Designing a small binder for thymidylate kinase

This site on thymidylate kinase from Peptoniphilus poses a problem of mixed chemistry: a binder must cover nonpolar side chains on helices and strands while accommodating nearby lysines and the exposed backbone of a loop. Every structure and binding effect described here is computed, and none is measured.

Target sequence: MRIIIEGADGVGKSTITKKVADKFNLSLVHFTNKDPRDLNFYYQSLRKDNVIYDRSFLSEMIYPKIFNRPQKLKEYEFQYLLEKAKELDIKILIINNYDFNLKNFEEKVIKDNINLIKDDYLKLAGKYNIPIAKK

Starting binder, 77 residues: MSLEERGEVILIFKFRNASKMTPEEAEKKYKNYGGKLDEKFVEALLTILSLITGVSVKEIKSMSKEELIKFLEKYDQ

This is the structural model for those sequences.
Amino acid sequence: MRIIIEGADGVGKSTITKKVADKFNLSLVHFTNKDPRDLNFYYQSLRKDNVIYDRSFLSEMIYPKIFNRPQKLKEYEFQYLLEKAKELDIKILIINNYDFNLKNFEEKVIKDNINLIKDDYLKLAGKYNIPIAKK
Amino acid sequence: MSLEERGEVILIFKFRNASKMTPEEAEKKYKNYGGKLDEKFVEALLTILSLITGVSVKEIKSMSKEELIKFLEKYDQ
Repeated sequence: MRIIIEGADGVGKSTITKKVADKFNLSLVHFTNKDPRDLNFYYQSLRKDNVIYDRSFLSEMIYPKIFNRPQKLKEYEFQYLLEKAKELDIKILIINNYDFNLKNFEEKVIKDNINLIKDDYLKLAGKYNIPIAKK
Repeated sequence: MSLEERGEVILIFKFRNASKMTPEEAEKKYKNYGGKLDEKFVEALLTILSLITGVSVKEIKSMSKEELIKFLEKYDQ
């Protein structure tokens, strides 16, 4: 089983992914700023089995502008990855309005831009028909 | 209701795209989402819904289709 969980926030999504990983004995994968986060990196990452991803390539379409860094995926590369995930039967879910207390977030830039992040996930879901839970 | 059908209802009525997509439009777009919904994925989806709503997986599984749709619509706002 392979699942990608995407979404704005902090604590709530990580709590969900950890609980699902533990219940179904999945490897929990979380990418960092040390990862290349380009097309080849994400493509190779999709070949893992028995895994839940706490964010993946959808995040590279959302967070670069929030952190004022260059986006490493072009839109056609994102579309390619989305198609490959479908071919590999990788389920992608966006959890966008799970209300946790934002005071516990460690990063001020996330707190200051949370509504922009949520709005961008909604737009991405609408454009590419990705399942999204608003609340 | 079969486990697969529960998964489809949850995708259509809780995980449908951003506003304004009708249930009929969502069904058309999510039907055959990567093929047949396997039971392990549906159990994961029930677990996620349970964490979102605070309602146990057991209680969610006890709902009829109509009860589940009403429940999901309550939490879609």

At the start, binder helix 3 lies against the target's I3, I16, V20, F24 and L93, while helices 1 and 2 meet the target's loop around N129 to K135. Each round makes substitutions in the reference, the best design so far. Substitutions always name binder residues.

1. Does the variant with K14M, F15Y, F41W and A44V retain less predicted affinity than the starting design? K14 touches target A133 and hydrogen-bonds to the K135 backbone, and F15 lies on target L93 and P131 to A133. F41 meets target I3, K91 and L93, and A44 meets target M1 and F24. No, it is predicted to hold more, and becomes the reference. M14 takes over the backbone hydrogen bond that F15 made with target I132, and Y15 moves to target N129 and P131. W41 keeps target I3 and K91, while V44 reaches I3, V20 and F24. Fuller nonpolar packing may help, but no single substitution can be credited.

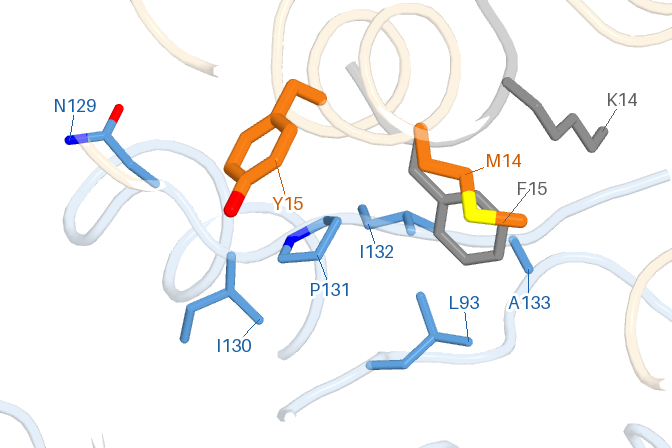
F15Y and K14M near target L93 and N129 to A133, with the old binder laid onto the new pose, old side chains gray, new ones orange and target residues blue. Only one of the repeated predictions is pictured each time, with dashes for its possible hydrogen bonds; some don't hold up in repeat predictions, and the text doesn't count them.

2. Is the binder predicted to bind better or worse after Y75D, which replaces a helix 5 tyrosine resting on target K135? Far worse, the prediction says, so the reference stays. No reliable pose emerges. An acid beside a lysine might seem favorable, and the contacts leave the loss unexplained.

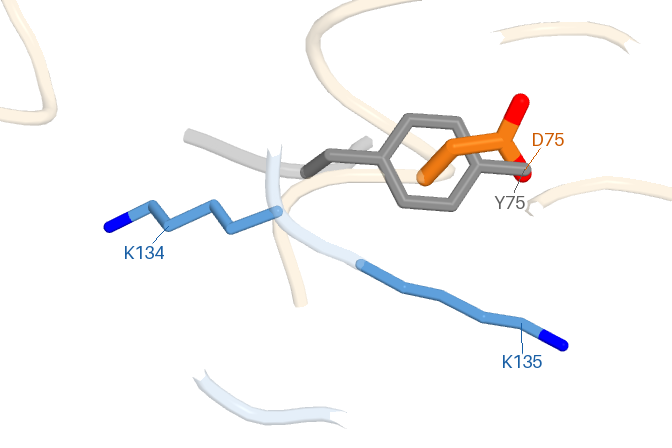
Y75D near target K134 and K135, with the variant laid onto the earlier pose.

3. Does K40L, at a helix 3 lysine lying against target M1 and F24, make this a weaker binder in the prediction? Yes, it is predicted to be much weaker, and is dropped. The binder adopts a different pose, with L40 on target I16 and I95. Lysine can lend its carbon chain to packing while keeping its charge in water; leucine may instead seek burial, disturbing the original arrangement.

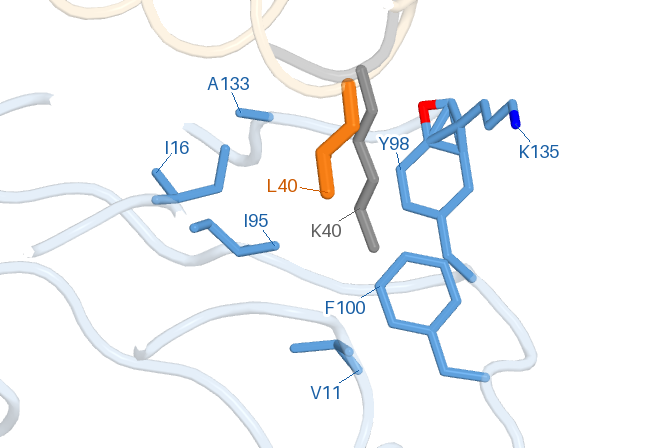
K40L near target I16, I95 and Y98, with the old binder laid onto the new pose.

4. How does the variant with K29E, Y33A and L45A fare against the reference? K29 hydrogen-bonds to target N129, Y33 leans on the same residue, and L45 grazes target L93. It fares far worse in the prediction and is set aside. E29 keeps the hydrogen bond, but A33 only brushes target K86 and A45 has no lasting contact. Removing two large side chains may cost both interface packing and support within the binder.

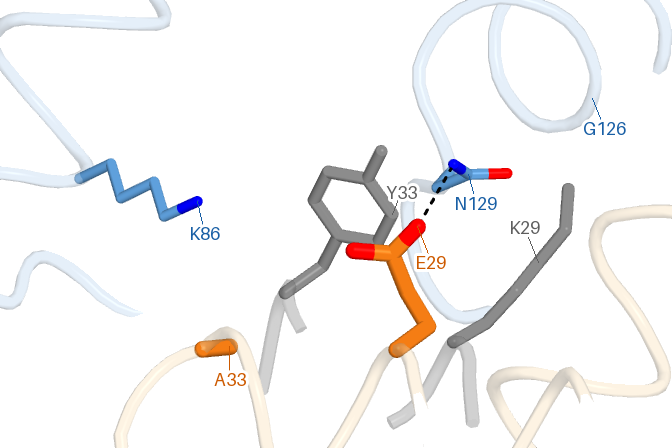
K29E and Y33A near target K86, G126 and N129.

5. What does M14I do to the computed strength of the complex? M14 covers target P131 to A133 and shares a backbone hydrogen bond with I132. The substitution is predicted to weaken it, so methionine stays. I14 loses target A133 and the hydrogen bond, and binder N17 also lets go of target I132. Isoleucine branches next to the backbone, which may hinder a close approach to this loop.

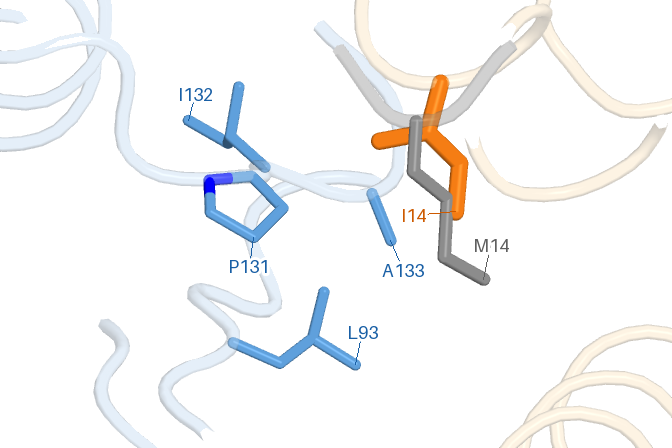
M14I near target L93 and P131 to A133.

6. Does the variant with L45M, I48T and L51I retain less predicted affinity than the reference? L45 grazes target L93, I48 sits on target I16, V20 and L93, and L51 meets target I16 and K19. Yes, it is expected to retain less, and is not kept. M45 makes no steady contact, T48 trades target V20 for I95, and I51 adds target T15. A polar hydroxyl among nonpolar neighbors at position 48 is one plausible cost.

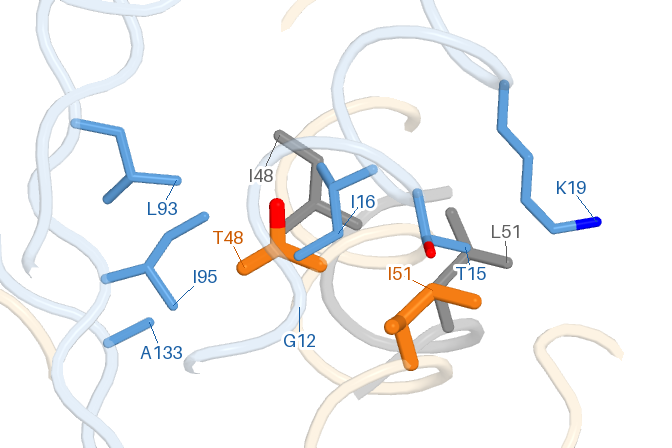
I48T and L51I near target T15, I16, K19, L93 and I95.

7. Would predicted binding be better or worse after K29M, V44L and T47V? K29 and T47 hydrogen-bond to target N129 and K23, respectively, and V44 sits among target I3, V20 and F24. Worse, by the prediction, and the reference stands. M29 and V47 still touch those partners, but their side chains cannot make the hydrogen bonds. L44 adds target M1, while binder W41 and I48 each lose a contact. Lost polar pairing or crowding could be responsible.

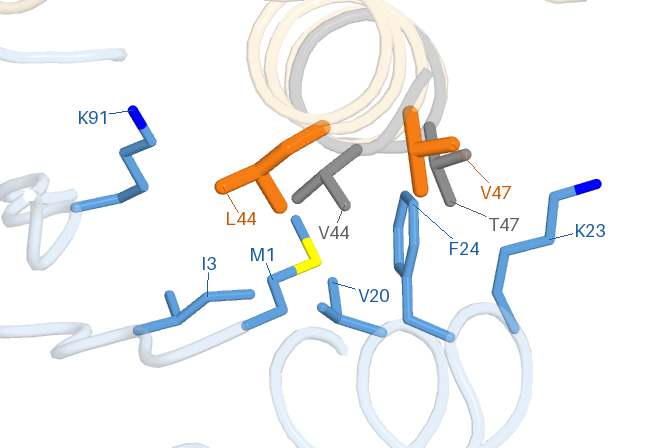
V44L and T47V near target M1, I3, V20, K23 and F24.

8. Is N32A, at a helix 2 position with no steady target contact, expected to make this a weaker binder? No, it is predicted to be a stronger one, and becomes the reference. A32 makes a backbone hydrogen bond with target K86. Alanine favors helices more than asparagine does, so it may help by settling the local backbone.

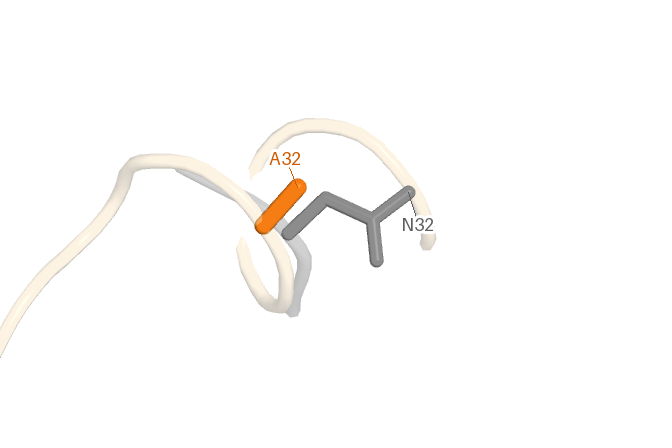
N32A, with no target residue near enough to be drawn.

9. How does the binder fare with Y15N, N17L and K29E? Y15 rests on target N129 and P131, N17 hydrogen-bonds to the backbone of target I132, and K29 bonds to target N129. Its predicted binding is far poorer, and the reference is unchanged. N15 and L17 only skim the loop, although E29 keeps its hydrogen bond. Losing an aromatic face and a polar anchor together probably loosens the hold on this loop.

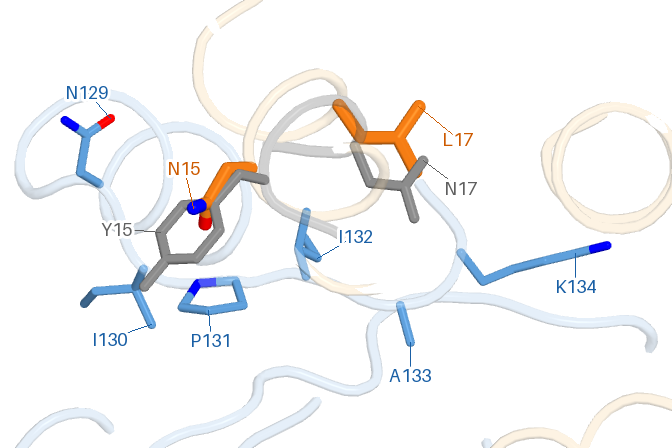
N17L and Y15N near target N129 to K134.

10. What do M14W, A18Q, V44I and Q77Y do to the modelled strength of the complex? M14 lies along target P131 to A133, A18 touches target A125 and I132, V44 sits among target M1, I3, V20 and F24, and Q77 grazes target K134. Nothing notable is predicted, so the reference stays. W14 keeps the backbone bond to target I132, Q18 bonds to the backbones of target A125 and I130, I44 loses target M1, and Y77 settles on target K134. These positions seem to have room for larger residues, though gains and losses may cancel.

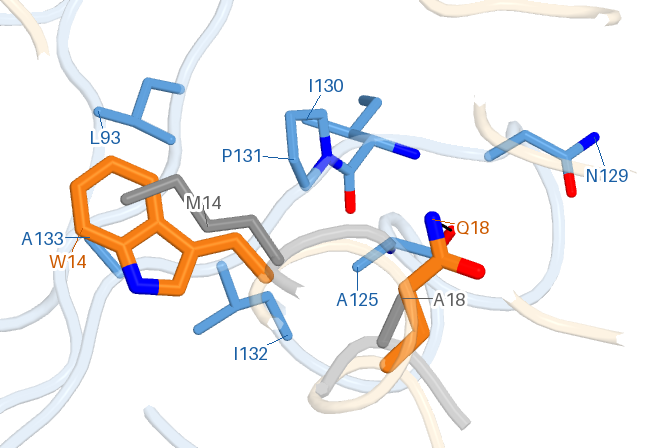
A18Q and M14W near target L93, A125 and N129 to A133.

11. Does the variant with K40G, E43P, I48Q and Y75M retain less computed affinity? K40 and E43 both touch target F24, I48 covers target I16, V20 and L93, and Y75 rests on target K135. Yes, far less is predicted, and it is discarded. The complex has no dependable pose. Glycine and proline may destabilize helix 3, and glutamine brings an amide to a nonpolar surface.

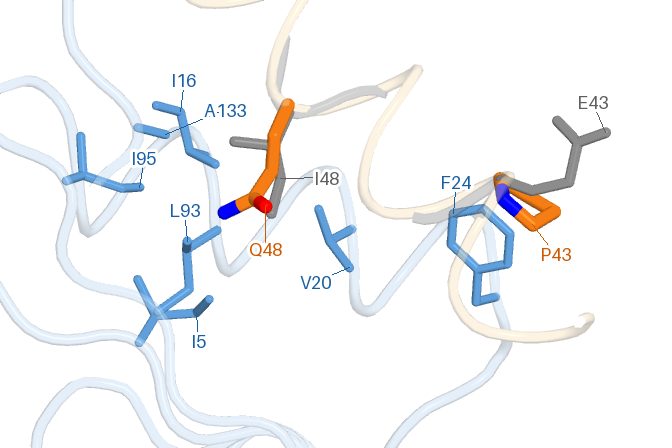
I48Q and E43P near target I16, V20, F24 and L93, with the variant laid onto the earlier pose.

12. Is the binder predicted to bind better or worse after Y15R, V44E, I48L and L51H? Y15 lies on target N129 and P131, while the other three cover the patch around target I3, I16 and V20. Much worse, according to the prediction, so none is kept. The binder cannot be placed with confidence. Burying a glutamate at position 44 is a likely penalty, though it is not tested alone.

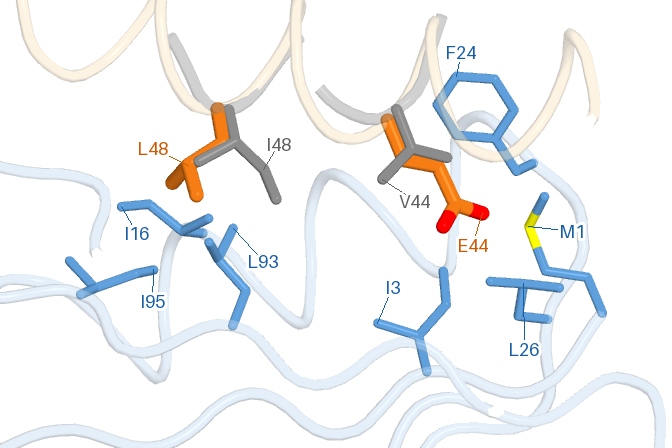
V44E and I48L near target I3, I16, F24 and L93, with the variant laid onto the earlier pose.

13. Are S19F, M21I and D76Y expected to make this a weaker binder? S19 just reaches target G126, and neither M21 nor D76 has a steady contact. No, the predicted binding is stronger, and this becomes the reference. F19 spreads over target L122, A125, G126 and I132, Y76 lies against target K134 and K135, and I21 stays off the target. Binder Y15 and N17 now bond to the backbones of target N129 and K134, while M14 and N17 lose their bonds to target I132. The added aromatic coverage may outweigh those losses.

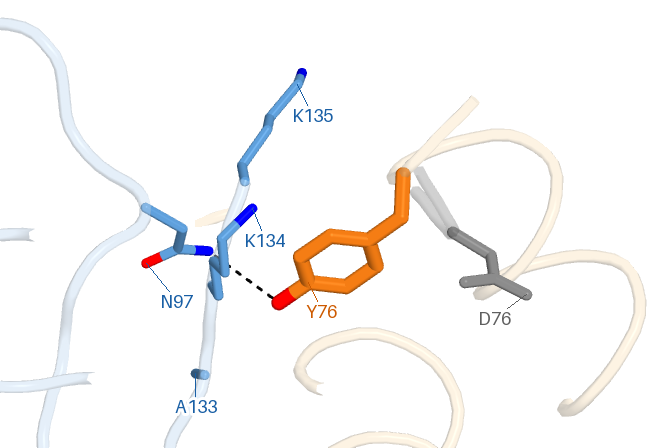
D76Y near target N97 and A133 to K135, with the old binder laid onto the new pose.

14. How does the variant with Y15F, L45K, I48L and L51Y fare? Y15 covers target N129 to P131 and bonds to the N129 backbone, L45 grazes target L93, I48 meets target I16 and L93, and L51 meets target I16 and K19. It is predicted to fare far worse and is dropped. F15 keeps the packing without the bond, K45 has no steady contact, L48 trades target L93 for V20, and Y51 adds target T15. The reshaped helix 3 may fit poorly, but the contacts single out no cause.

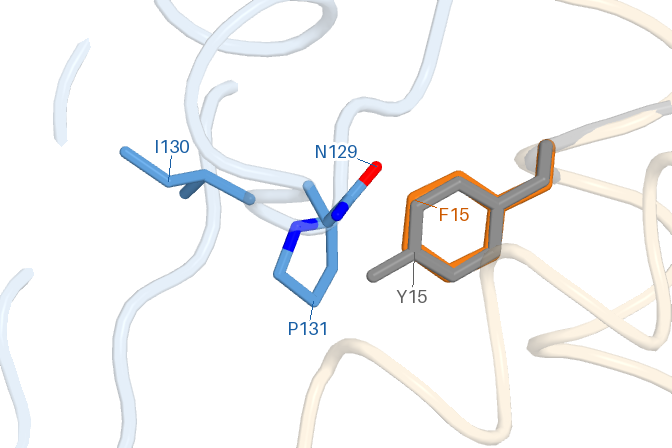
Y15F near target N129, I130 and P131.

15. What does Y75K do to the predicted strength of the complex, given that Y75 now makes a backbone hydrogen bond with target K135? The computed strength hardly changes, and tyrosine stays. K75 only brushes target K135, so the ring seems dispensable here. The loss in round 2 may therefore be specific to aspartate, although that reference lacked Y76.

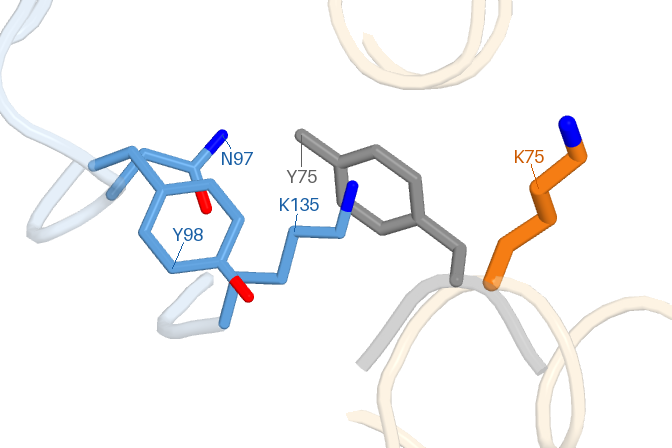
Y75K near target N97, Y98 and K135.

16. Does the variant with K29S, I48F, L51V and Y76D retain less modelled affinity? K29 bonds to target N129, I48 and L51 share target I16, and Y76 lies on target K134 and K135. Yes, it is predicted to retain much less, and the reference holds. S29 hardly reaches target N129, and D76 loses steady contact. F48 leaves target L93 for I95 and A133, while V51 adds target T15. Two weakened loop contacts and a bulkier position 48 may all contribute.

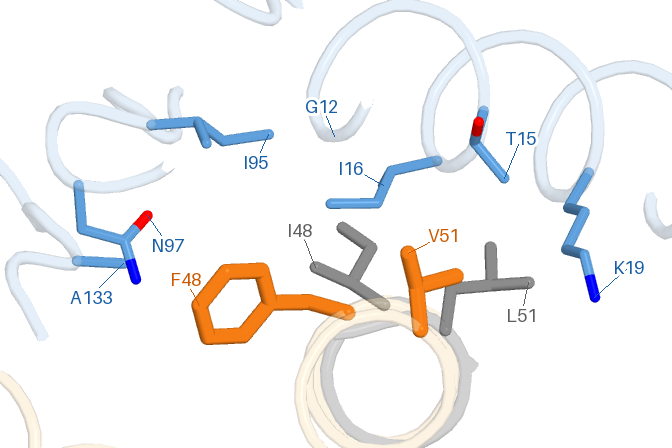
I48F and L51V near target T15, I16, K19, I95 and A133.

17. Would computed binding be better or worse after A18M, K40T and T47D? A18 touches target K134, K40 touches target M1, and T47 bonds to target K23 while contacting F24. Far worse, the model suggests, so these are left behind. D47 forms a salt bridge with target K23 but loses F24, which T40 picks up. M18 moves onto target A125 and I132, while binder F19 loses target L122 and I132. Methionine may crowd its neighbor, and an exposed salt bridge often repays little.

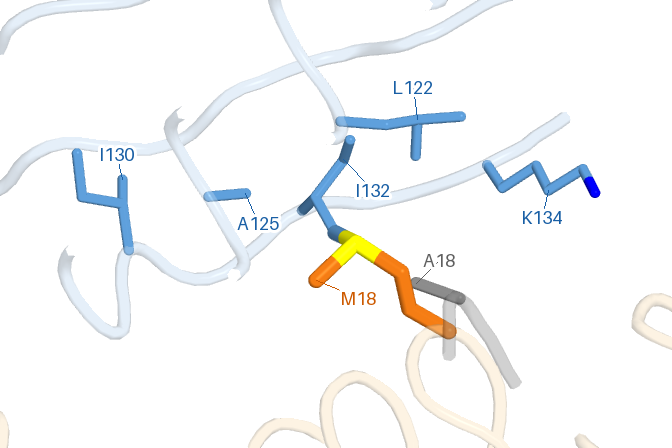
A18M near target L122, A125, I132 and K134.

18. Are A18I, Y33L and W41V predicted to make this a weaker binder? A18 touches target K134, Y33 spans target K86 and N129 to P131, and W41 covers target I3, K91 and L93. Yes, far weaker in the prediction, and the reference stays. I18 gains contacts, including a backbone bond with target Y98, but L33 loses target K86 and I130, and V41 loses target I3. The smaller side chains probably cannot bridge the surfaces that the rings cover.

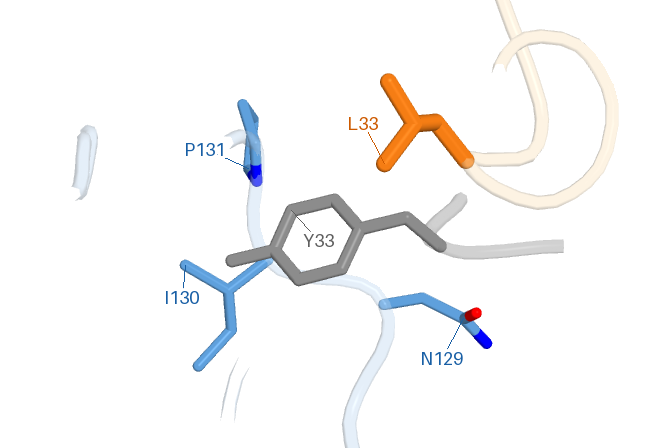
Y33L near target N129 to P131, with the old binder laid onto the new pose.

19. How does the binder fare with Y15F, F19P and V44I? Y15 bonds to the backbone of target N129, F19 covers the patch around target L122 and A125, and V44 meets target M1, I3, V20 and F24. It is predicted to fare about equally, and the reference is retained. F15 lacks the hydrogen bond, P19 has no steady contact, and I44 keeps the same partners. Binder M14 regains its backbone bond with target I132, which may compensate. Neither the Y15 hydroxyl nor the F19 ring appears indispensable.

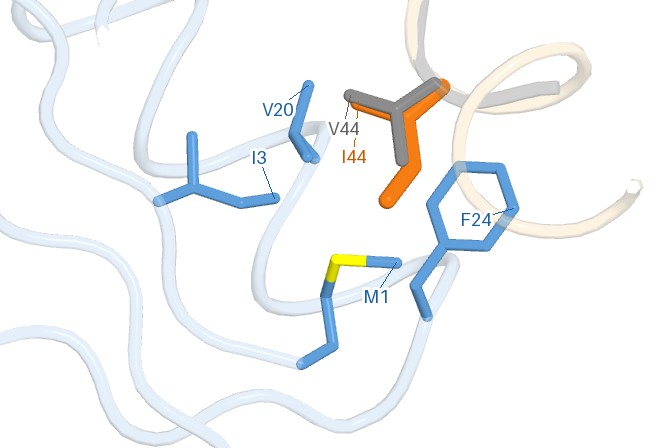
V44I near target M1, I3, V20 and F24.

The best design is the one from round 13, carrying K14M, F15Y, S19F, M21I, N32A, F41W, A44V and D76Y. It is predicted to bind far better than the start, with a confidently modelled interface.

Final binder: MSLEERGEVILIFMYRNAFKITPEEAEKKYKAYGGKLDEKWVEVLLTILSLITGVSVKEIKSMSKEELIKFLEKYYQ

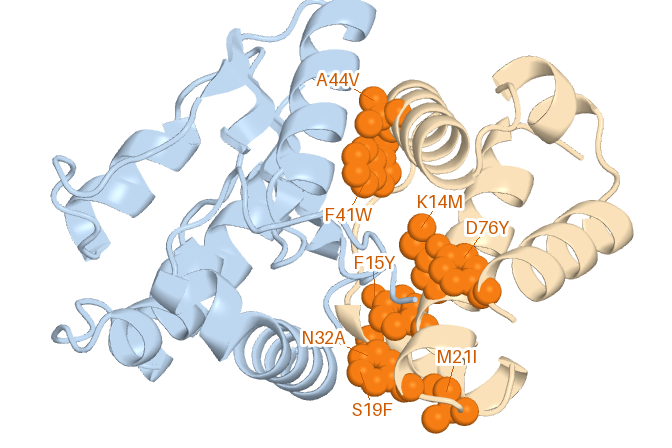
The whole final complex, with the target pale blue, the binder pale orange and side chains that differ from the start as orange spheres.

What does this target want from a binder? The predictions favor a nonpolar face on helix 3 against target I3, I16, V20, F24 and L93: a large aromatic at binder position 41, valine or isoleucine at 44, isoleucine at 48 and leucine at 51. At its border, they favor binder K40 beside target M1 and T47 bonding to target K23.

Along the target's loop from N129 to K135, they favor methionine or possibly tryptophan at binder position 14, aromatic rings at 15, 33 and 76, and the hydrogen-bonding N17 and K29, with alanine at 32. Most of these preferences come from grouped substitutions and remain tentative.

The clearest things to avoid, each predicted to weaken binding on its own, are isoleucine at 14, leucine at 40 and aspartate at 75. The grouped results also argue against polar or charged residues at 44 and 48, helix breakers in helix 3, and shrinking the rings at 33 and 41.